# Designing a minibinder for Tautomerase/MIF

The target is Tautomerase/MIF from Mytilinidiaceae, possibly a single domain of it.

Target sequence: MANPQSHISARSFEPTPRLLASALATGPAVETAKAIRPAYIPIHIDFRAVEQDYDEFCKQNQKLLQETLGRPAIILHKYTLLLQSGIFRLDSRTVMVGAVVLHKTDDLNSVIEGESGKKDLVWGEVGMVHFIPGNSSITSVGKGSVVCFIVFYGNVP

Starting binder: MTKFEIVLEAAKEIAKYIPDYEEIKELPFPAFSNTLEELGYDFSKKEEDELFEILEENADEIIEEL

Predicted structure:
């Protein structure tokens, strides 16, 4: 089935103070973990505070999130992933991701490509939240990296 | 090579970086997709979806072969 949320646009939001704080608190552990894990392989540290604050962020922005999704969605997965140069692709079951920036370096330039064309993705500061539609991909170039706590959303069964 | 054999090849490559092979059961699609590309495969999105479904449906058997 084609993406039922067609025309979902990528959208970015400033963090709440709580989400900023919990995202910043992960920094040392994320830095250690990314040194031993390749890109896209999940990083396993305690993300409960980030998860809770992301959930509160979503509640505070529920109307905008519902407008973006257009219909009820379920959470398929939650991962913390390192992204680097290359292409970040989503499977057909994923209709959107919500990505919280936990850590980033300089020298990574990312572009979202989807149905509405190409758009620069500015990762921004730690704690920023990016909603990226599932019918798109992220192409990144450079020597840097970004680590995100990422929630994958799918259609209700 | 069969589709199962391709999936197993990708899983073996990923297994080099994970200490607990049970992690294969919850592998993110981006990790699987990137690994296929690193191995030199050039599959369509539909083909990668099919291969990933095989990974998910056969994870226990694949883990046993690692």
């Amino acid at each position: 089935m084609a993406n039922p949320q067609s025309h979902i646009s990528a959208r970015s939001f400033e963090p709440t103070p709580r989400l900023l704080a919990s995202a910043l608190a992960t920094g040392p552990a994320v830095e250690t973990a990314k040194a031993i894990r390749p890109a896209y392989i999940p990083i396993h540290i305690d993300f409960r505070a980030v998860e809770q604050d992301y959930d509160e962020f979503c509640k505070q922005n529920q109307k905008l999130l519902q407008e973006t999704l257009g219909r009820p969605a379920i959470i398929l997965h939650k991962y913390t992933l390192l992204l680097q140069s290359g292409i970040f692709r989503l499977d057909s079951r994923t209709v959107m991701v919500g990505a919280v920036v936990l850590h980033k370096t300089d020298d990574l330039n990312s572009v979202i490509e989807g149905e509405s064309g190409k758009k620069d993705l500015v990762w921004g500061e730690v704690g920023m939240v990016h909603f990226i539609p599932g019918n798109s991909s992220i192409t990144s170039v450079g020597k840097g990296s970004v680590v995100c706590f990422i929630v994958f959303y799918g259609n209700v069964p | 090579m069969t589709k199962f054999e391709i999936v197993l090849e990708a899983a073996k490559e990923i297994a080099k970086y994970i200490p607990d092979y049970e992690e294969i059961k919850e592998l993110p699609f981006p990790a699987f997709s990137n690994t296929l590309e690193e191995l030199g495969y050039d599959f369509s999105k539909k083909e990668e979806d099919e291969l990933f479904e095989i990974l998910e449906e056969n994870a226990d058997e694949i883990i046993e072969e690692l």

All structures and changes in binding described here are computed, not measured.

## The binder's central loop and helix 3

Q: How does Leu27Tyr/Phe29Asn/Glu37Ala affect recognition of the target?

A: Predicted recognition suffers greatly. The binder's Leu27 and Glu37 only graze the target, whereas Phe29, in helix 3, rests against target Arg89, Leu90 and Asp91. The variant cannot be placed reliably. Losing the aromatic ring is a plausible cause, but the edits cannot be separated.

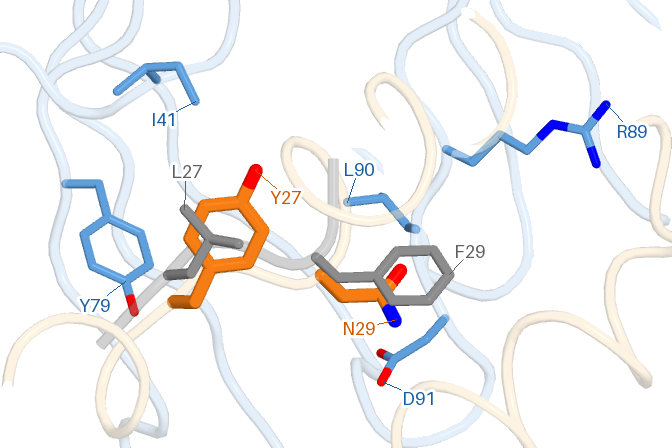
Phe29Asn and Leu27Tyr near target Ile41, Tyr79, Arg89, Leu90 and Asp91, with old side chains gray, new ones orange and target residues blue. Only one of the repeated predictions is pictured each time, with dashes for its possible hydrogen bonds; only those that persist from model to model count as bonds in the text.

Q: Does Pro28Tyr improve, impair or maintain binding?

A: It likely impairs binding severely. The loop proline nestles against target Pro42, Tyr79 and Leu81, while tyrosine yields no dependable model of the complex. Its large ring may not fit here.

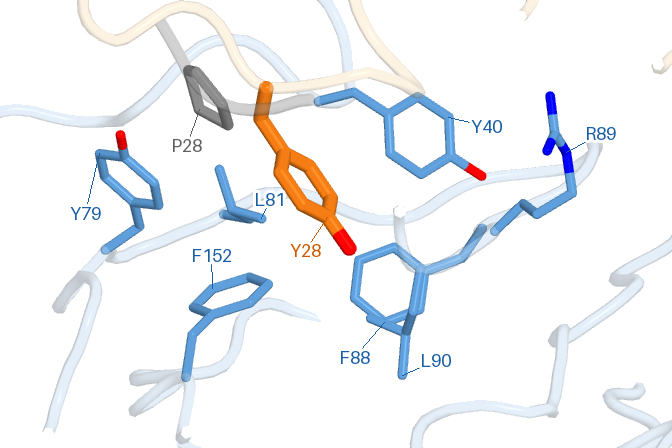
Pro28Tyr with target residues including Tyr79, Leu81 and Phe88.

Q: Is Ala31Phe bad news for binding?

A: Yes, very bad news in the prediction. Ala31, in helix 3, sits against target Tyr40. With phenylalanine the binding arrangement becomes uncertain, which suggests little room beyond a small side chain.

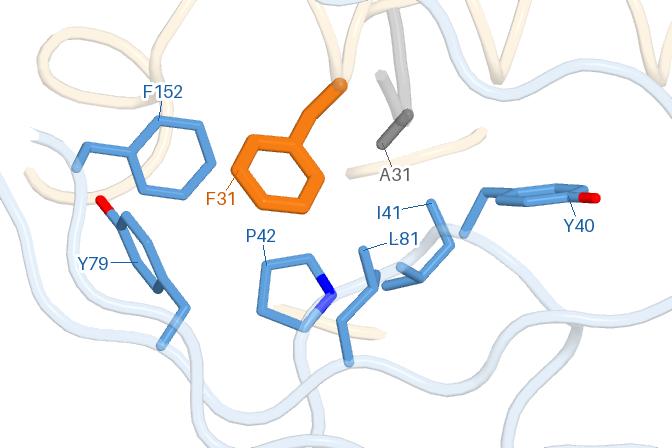
Ala31Phe near target Tyr40, Ile41 and Pro42.

## Around target Ser92 and Tyr40

Q: Is Asp49Lys worse at binding than the current lead, still the starting design?

A: Yes, it is predicted to be far worse. Asp49, in helix 4, hydrogen-bonds to the backbone and side chain of target Ser92, despite the like charge of target Asp91 nearby. Lysine merely brushes target Ser92 and Arg93. Accepting hydrogen bonds, which a lysine side chain cannot do, seems to matter more than complementing that charge.

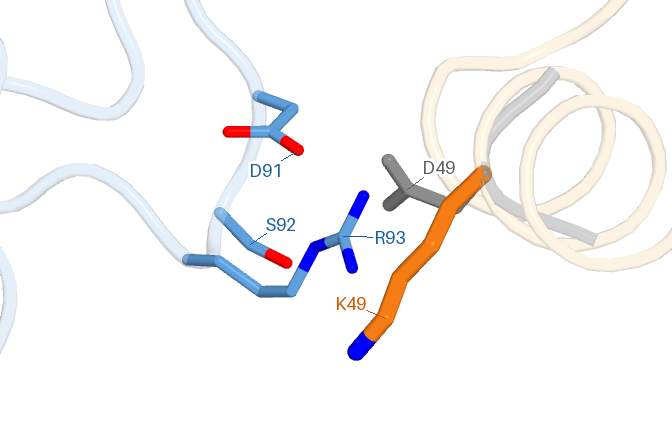
Asp49Lys beside target Asp91, Ser92 and Arg93.

Q: Could Ala31Ser give the binder a tighter hold?

A: Yes, the modelled hold is tighter, and this becomes the current lead. Serine replaces alanine's packing with a hydrogen bond to the backbone of target Tyr40, probably helping because it adds a hydroxyl with little bulk. Binder Pro30 loses contact with that tyrosine, but Ile14 gains target Ile41, Glu48 leans on target Arg89, and Phe43 forms a backbone hydrogen bond with the same arginine.

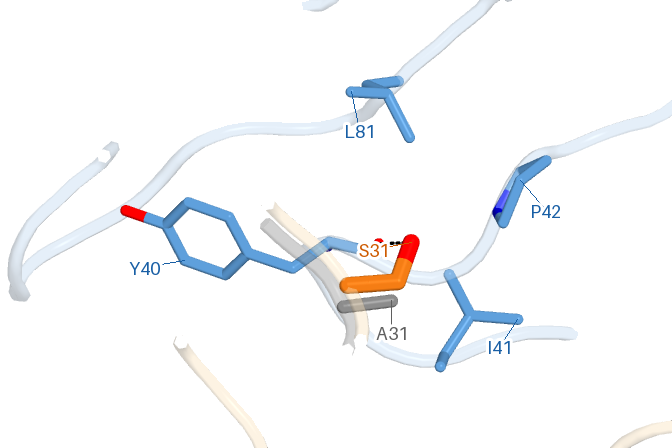
Ala31Ser beside target Tyr40, Ile41 and Pro42.

## Around target Arg37 and His44

Q: What does Ile18Glu do to recognition?

A: Recognition is expected to suffer. The loop isoleucine lies against target Arg37. Glutamate instead forms a salt bridge with it and a hydrogen bond to target His44, but binder Glu23 loses those very interactions. The new acid appears to displace an existing partner while giving up nonpolar packing.

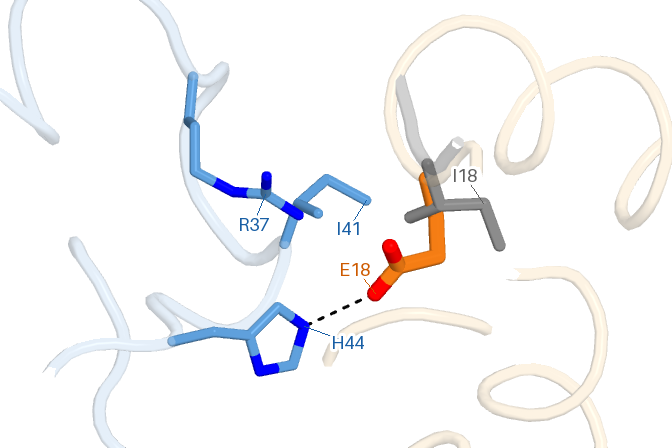
Ile18Glu near target Arg37, Ile41 and His44.

## Helix 3 and the target strand around Ile87

Q: Will Leu27Trp/Phe29Arg/Glu37Tyr improve, impair or maintain binding?

A: It likely impairs binding badly. Trp27 reaches target Ile41, and Tyr37 lies on target Gly86 and Ile87 but lacks glutamate's salt bridge to target Arg89. Arg29 keeps target Asp91 while losing Arg89 and Leu90, and binder Asp49 loses its bond to the target Ser92 backbone. No single edit can be blamed.

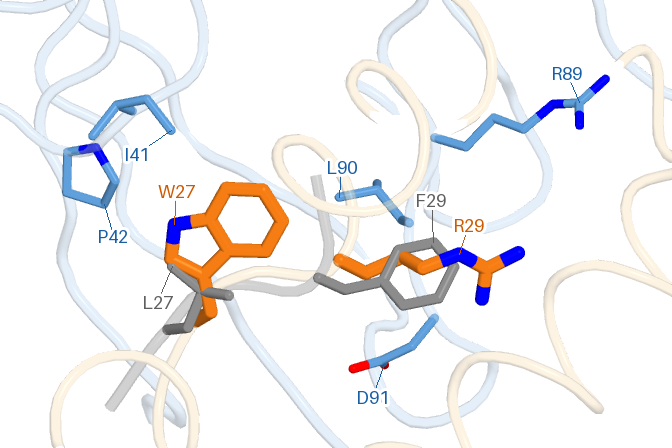
Phe29Arg and Leu27Trp with target Ile41, Pro42, Arg89, Leu90 and Asp91.

Q: Does Asn34Asp spell trouble for binding?

A: Yes, the prediction is much poorer. Both side chains rest on target Tyr40, so the contacts do not explain the drop. Partly burying a charge against the ring may be costly.

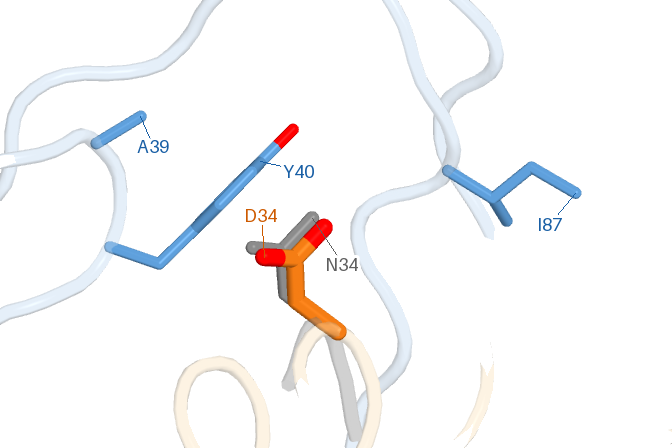
Asn34Asp near target Ala39, Tyr40 and Ile87.

Q: Does Ser33Gln bind worse than the current lead?

A: Yes, far worse by computation. Serine hardly reaches target Arg89, while glutamine presses against it. Binder Phe43 loses its backbone bond to that arginine, Glu48 stops packing on it, and Asp49 loses its packing on target Asp91. The longer side chain may crowd out more useful partners.

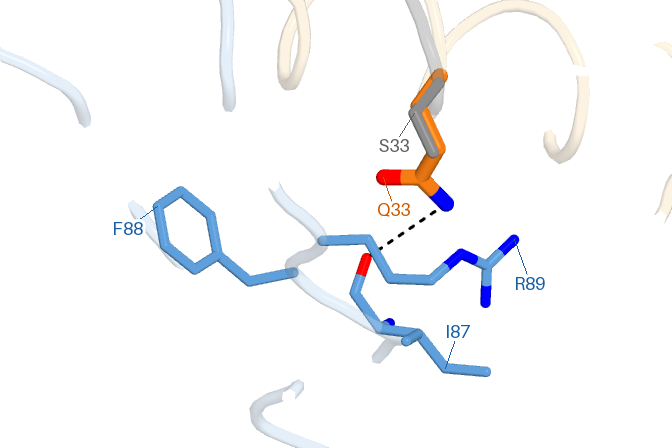
Ser33Gln beside target Ile87, Phe88 and Arg89.

## Helices 3 and 4 along the target's Ile87–Ser92 stretch

Q: Could Asp49Glu tighten the hold on the target?

A: Yes, a tighter hold is predicted, and the edit is carried forward. In the current lead, Asp49 hydrogen-bonds only to the backbone of target Ser92. Glutamate bonds to the side chain too, perhaps thanks to its longer reach. Binder Lys45 also gains packing on target Arg89 and a hydrogen bond to target Asn135.

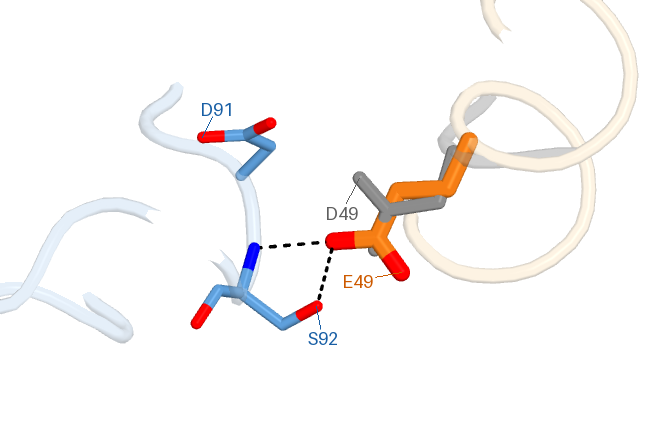
Asp49Glu beside target Asp91 and Ser92.

Q: How does recognition respond to Pro19Asp/Glu37Arg/Ile62Phe?

A: Predicted recognition improves, and all three edits enter the current lead. Binder position 37 trades its salt bridge with target Arg89 for packing on target Ile87 and a hydrogen bond to its backbone, despite now placing like charges together. Loop position 19 still only skims target Arg37, and position 62 in helix 4 has no lasting target contact. Binder Glu49 stops packing on target Ser92. The new arginine is the most visible change, but its contribution is not isolated.

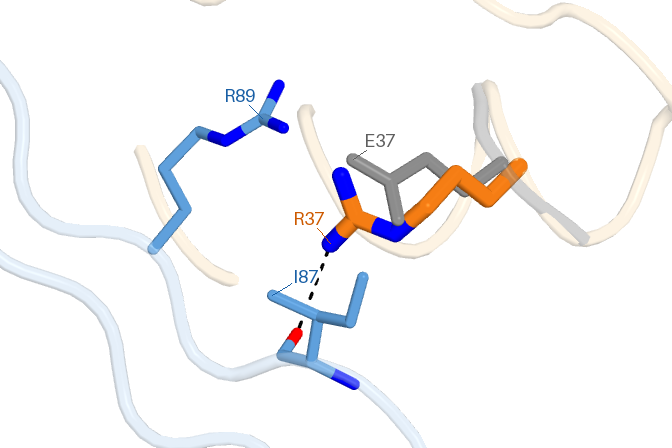
Glu37Arg near target Ile87 and Arg89.

## Around target Pro38 and Pro42

Q: Does Tyr17Leu strengthen, weaken or maintain binding?

A: It likely maintains binding, and the current lead stays. Leucine, in helix 1, keeps tyrosine's contact with target Pro38 and picks up target Ile41. However, the backbone bond to target Arg37 disappears, and binder Ile14 loses Ile41. The gains and losses seem to cancel.

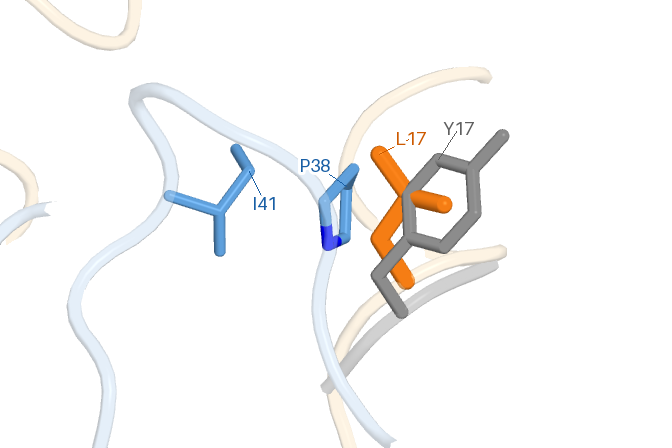
Tyr17Leu beside target Pro38 and Ile41.

Q: Is Pro28Gln bad news for the binder?

A: No, the prediction is neither good nor bad, so proline stays. Glutamine keeps target Tyr79 and exchanges target Pro42 for His77, to which it hydrogen-bonds. Binder Glu26 loses its backbone bond to Tyr79. Set beside Pro28Tyr, this suggests that a flexible side chain is accommodated where a bulky ring is not.

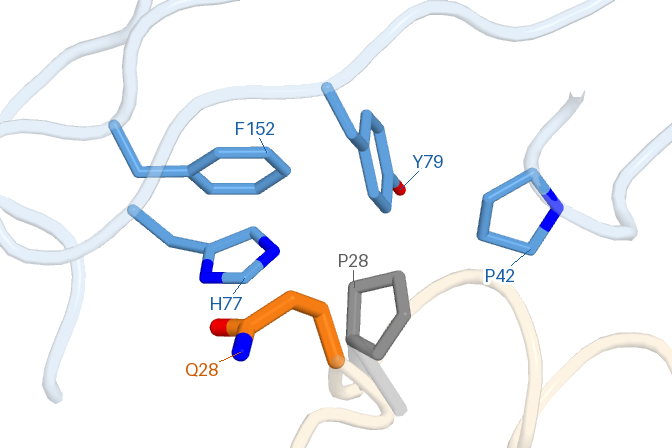
Pro28Gln among target Pro42, His77, Tyr79 and Phe152.

## Around target Arg89 and across the interface

Q: Is Glu23Gln/Phe43Leu/Glu48Arg a worse binder than the current lead?

A: Yes, it is predicted to be much worse. Gln23, in helix 2, keeps the hydrogen bond to target His44 but loses the salt bridge to target Arg37. Leu43 lacks the loop's backbone bond to target Arg89, and Arg48 replaces a salt bridge to that residue with like charge. Binder Arg37 also loses its bond to target Ile87. The lost charge pairs plausibly contribute, though their shares are unknown.

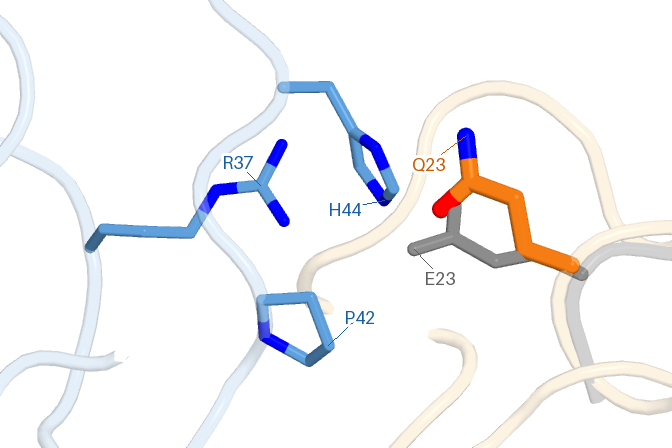
Glu23Gln near target Arg37, Pro42 and His44.

Q: Might Ser31Leu/Arg37Glu/Lys45Leu give a firmer hold?

A: No, the computed hold is looser. Leu31 rests on target Tyr40 and Ile41 without serine's hydrogen bond. Glu37 scarcely meets target Ile87 or Arg89, and Leu45 stays against Arg89 but cannot bond to target Asn135. Contacts also shuffle around binder helix 1. Each edit removes a hydrogen bond, and any of them could matter.

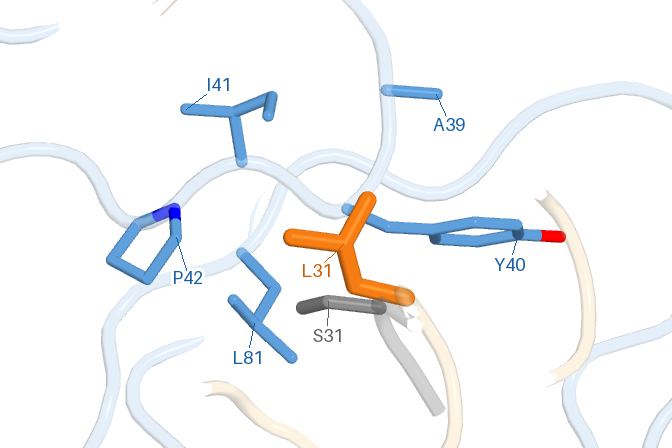
Ser31Leu with target residues including Tyr40, Ile41 and Pro42.

Q: What happens to recognition with Phe29Pro/Glu48Met/Glu49Ile?

A: It suffers heavily in the model. Pro29 retains only target Asp91 from phenylalanine's patch, Met48 loses hold of target Arg89, and Ile49 gives up the hydrogen bonds to target Ser92. Binder Pro30 and Phe43 lose contacts too. The damage may well be shared among the edits.

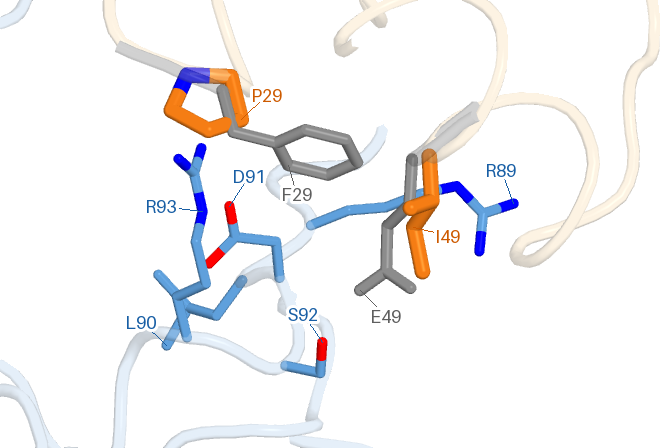
Phe29Pro and Glu49Ile along target Arg89, Leu90, Asp91, Ser92 and Arg93.

Q: Does Leu27Ile improve, impair or maintain binding?

A: It likely maintains binding, and leucine is kept. Either loop side chain only grazes target Pro42 and Tyr79, so this conservative swap probably has little to disturb.

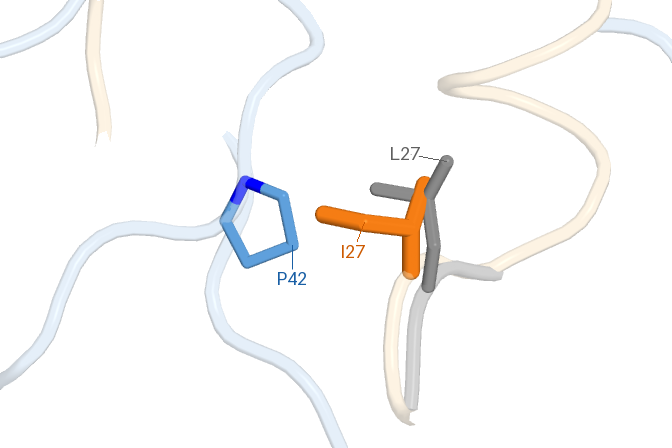
Leu27Ile near target Pro42.

## What this target wants

The best design carries Pro19Asp/Ala31Ser/Glu37Arg/Asp49Glu/Ile62Phe. Its complex is modelled with confidence, and it is predicted to bind far better than the start.

Final binder: MTKFEIVLEAAKEIAKYIDDYEEIKELPFPSFSNTLRELGYDFSKKEEEELFEILEENADEFIEEL

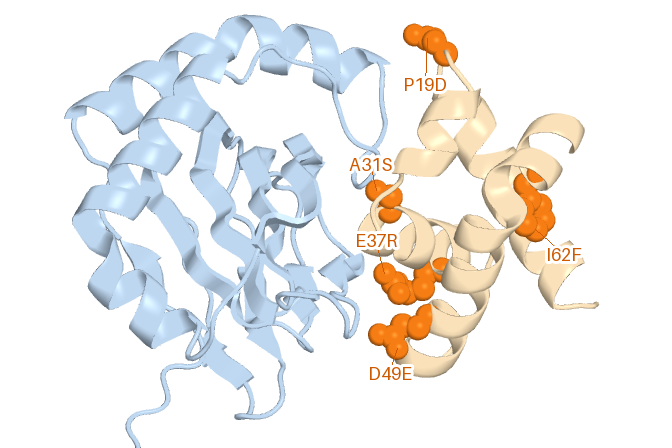
The whole final complex, with the target pale blue, the binder pale orange and side chains that differ from the start as orange spheres.

From single edits, the predictions favor a small hydrogen-bonding serine at binder position 31 for the target Tyr40 backbone, and glutamate at 49 for target Ser92. They also favor neutral Asn34 against target Tyr40, small Ser33 beside target Arg89, and nonpolar Ile18 against target Arg37.

Combined edits give less certain support to binder Phe29 on target Arg89, Leu90 and Asp91, and to Glu23 and Glu48 paired with target Arg37 and Arg89 respectively. The same caution applies to binder Arg37 at target Ile87, Phe43 at target Arg89 and Lys45 at target Asn135.

The binder tolerates leucine at 17, isoleucine at 27 and glutamine at 28. The predictions argue against bulky rings at 28 or 31, glutamine at 33, an acid at 18 or 34, and lysine at 49. A new contact is worth judging by what it costs its neighbours.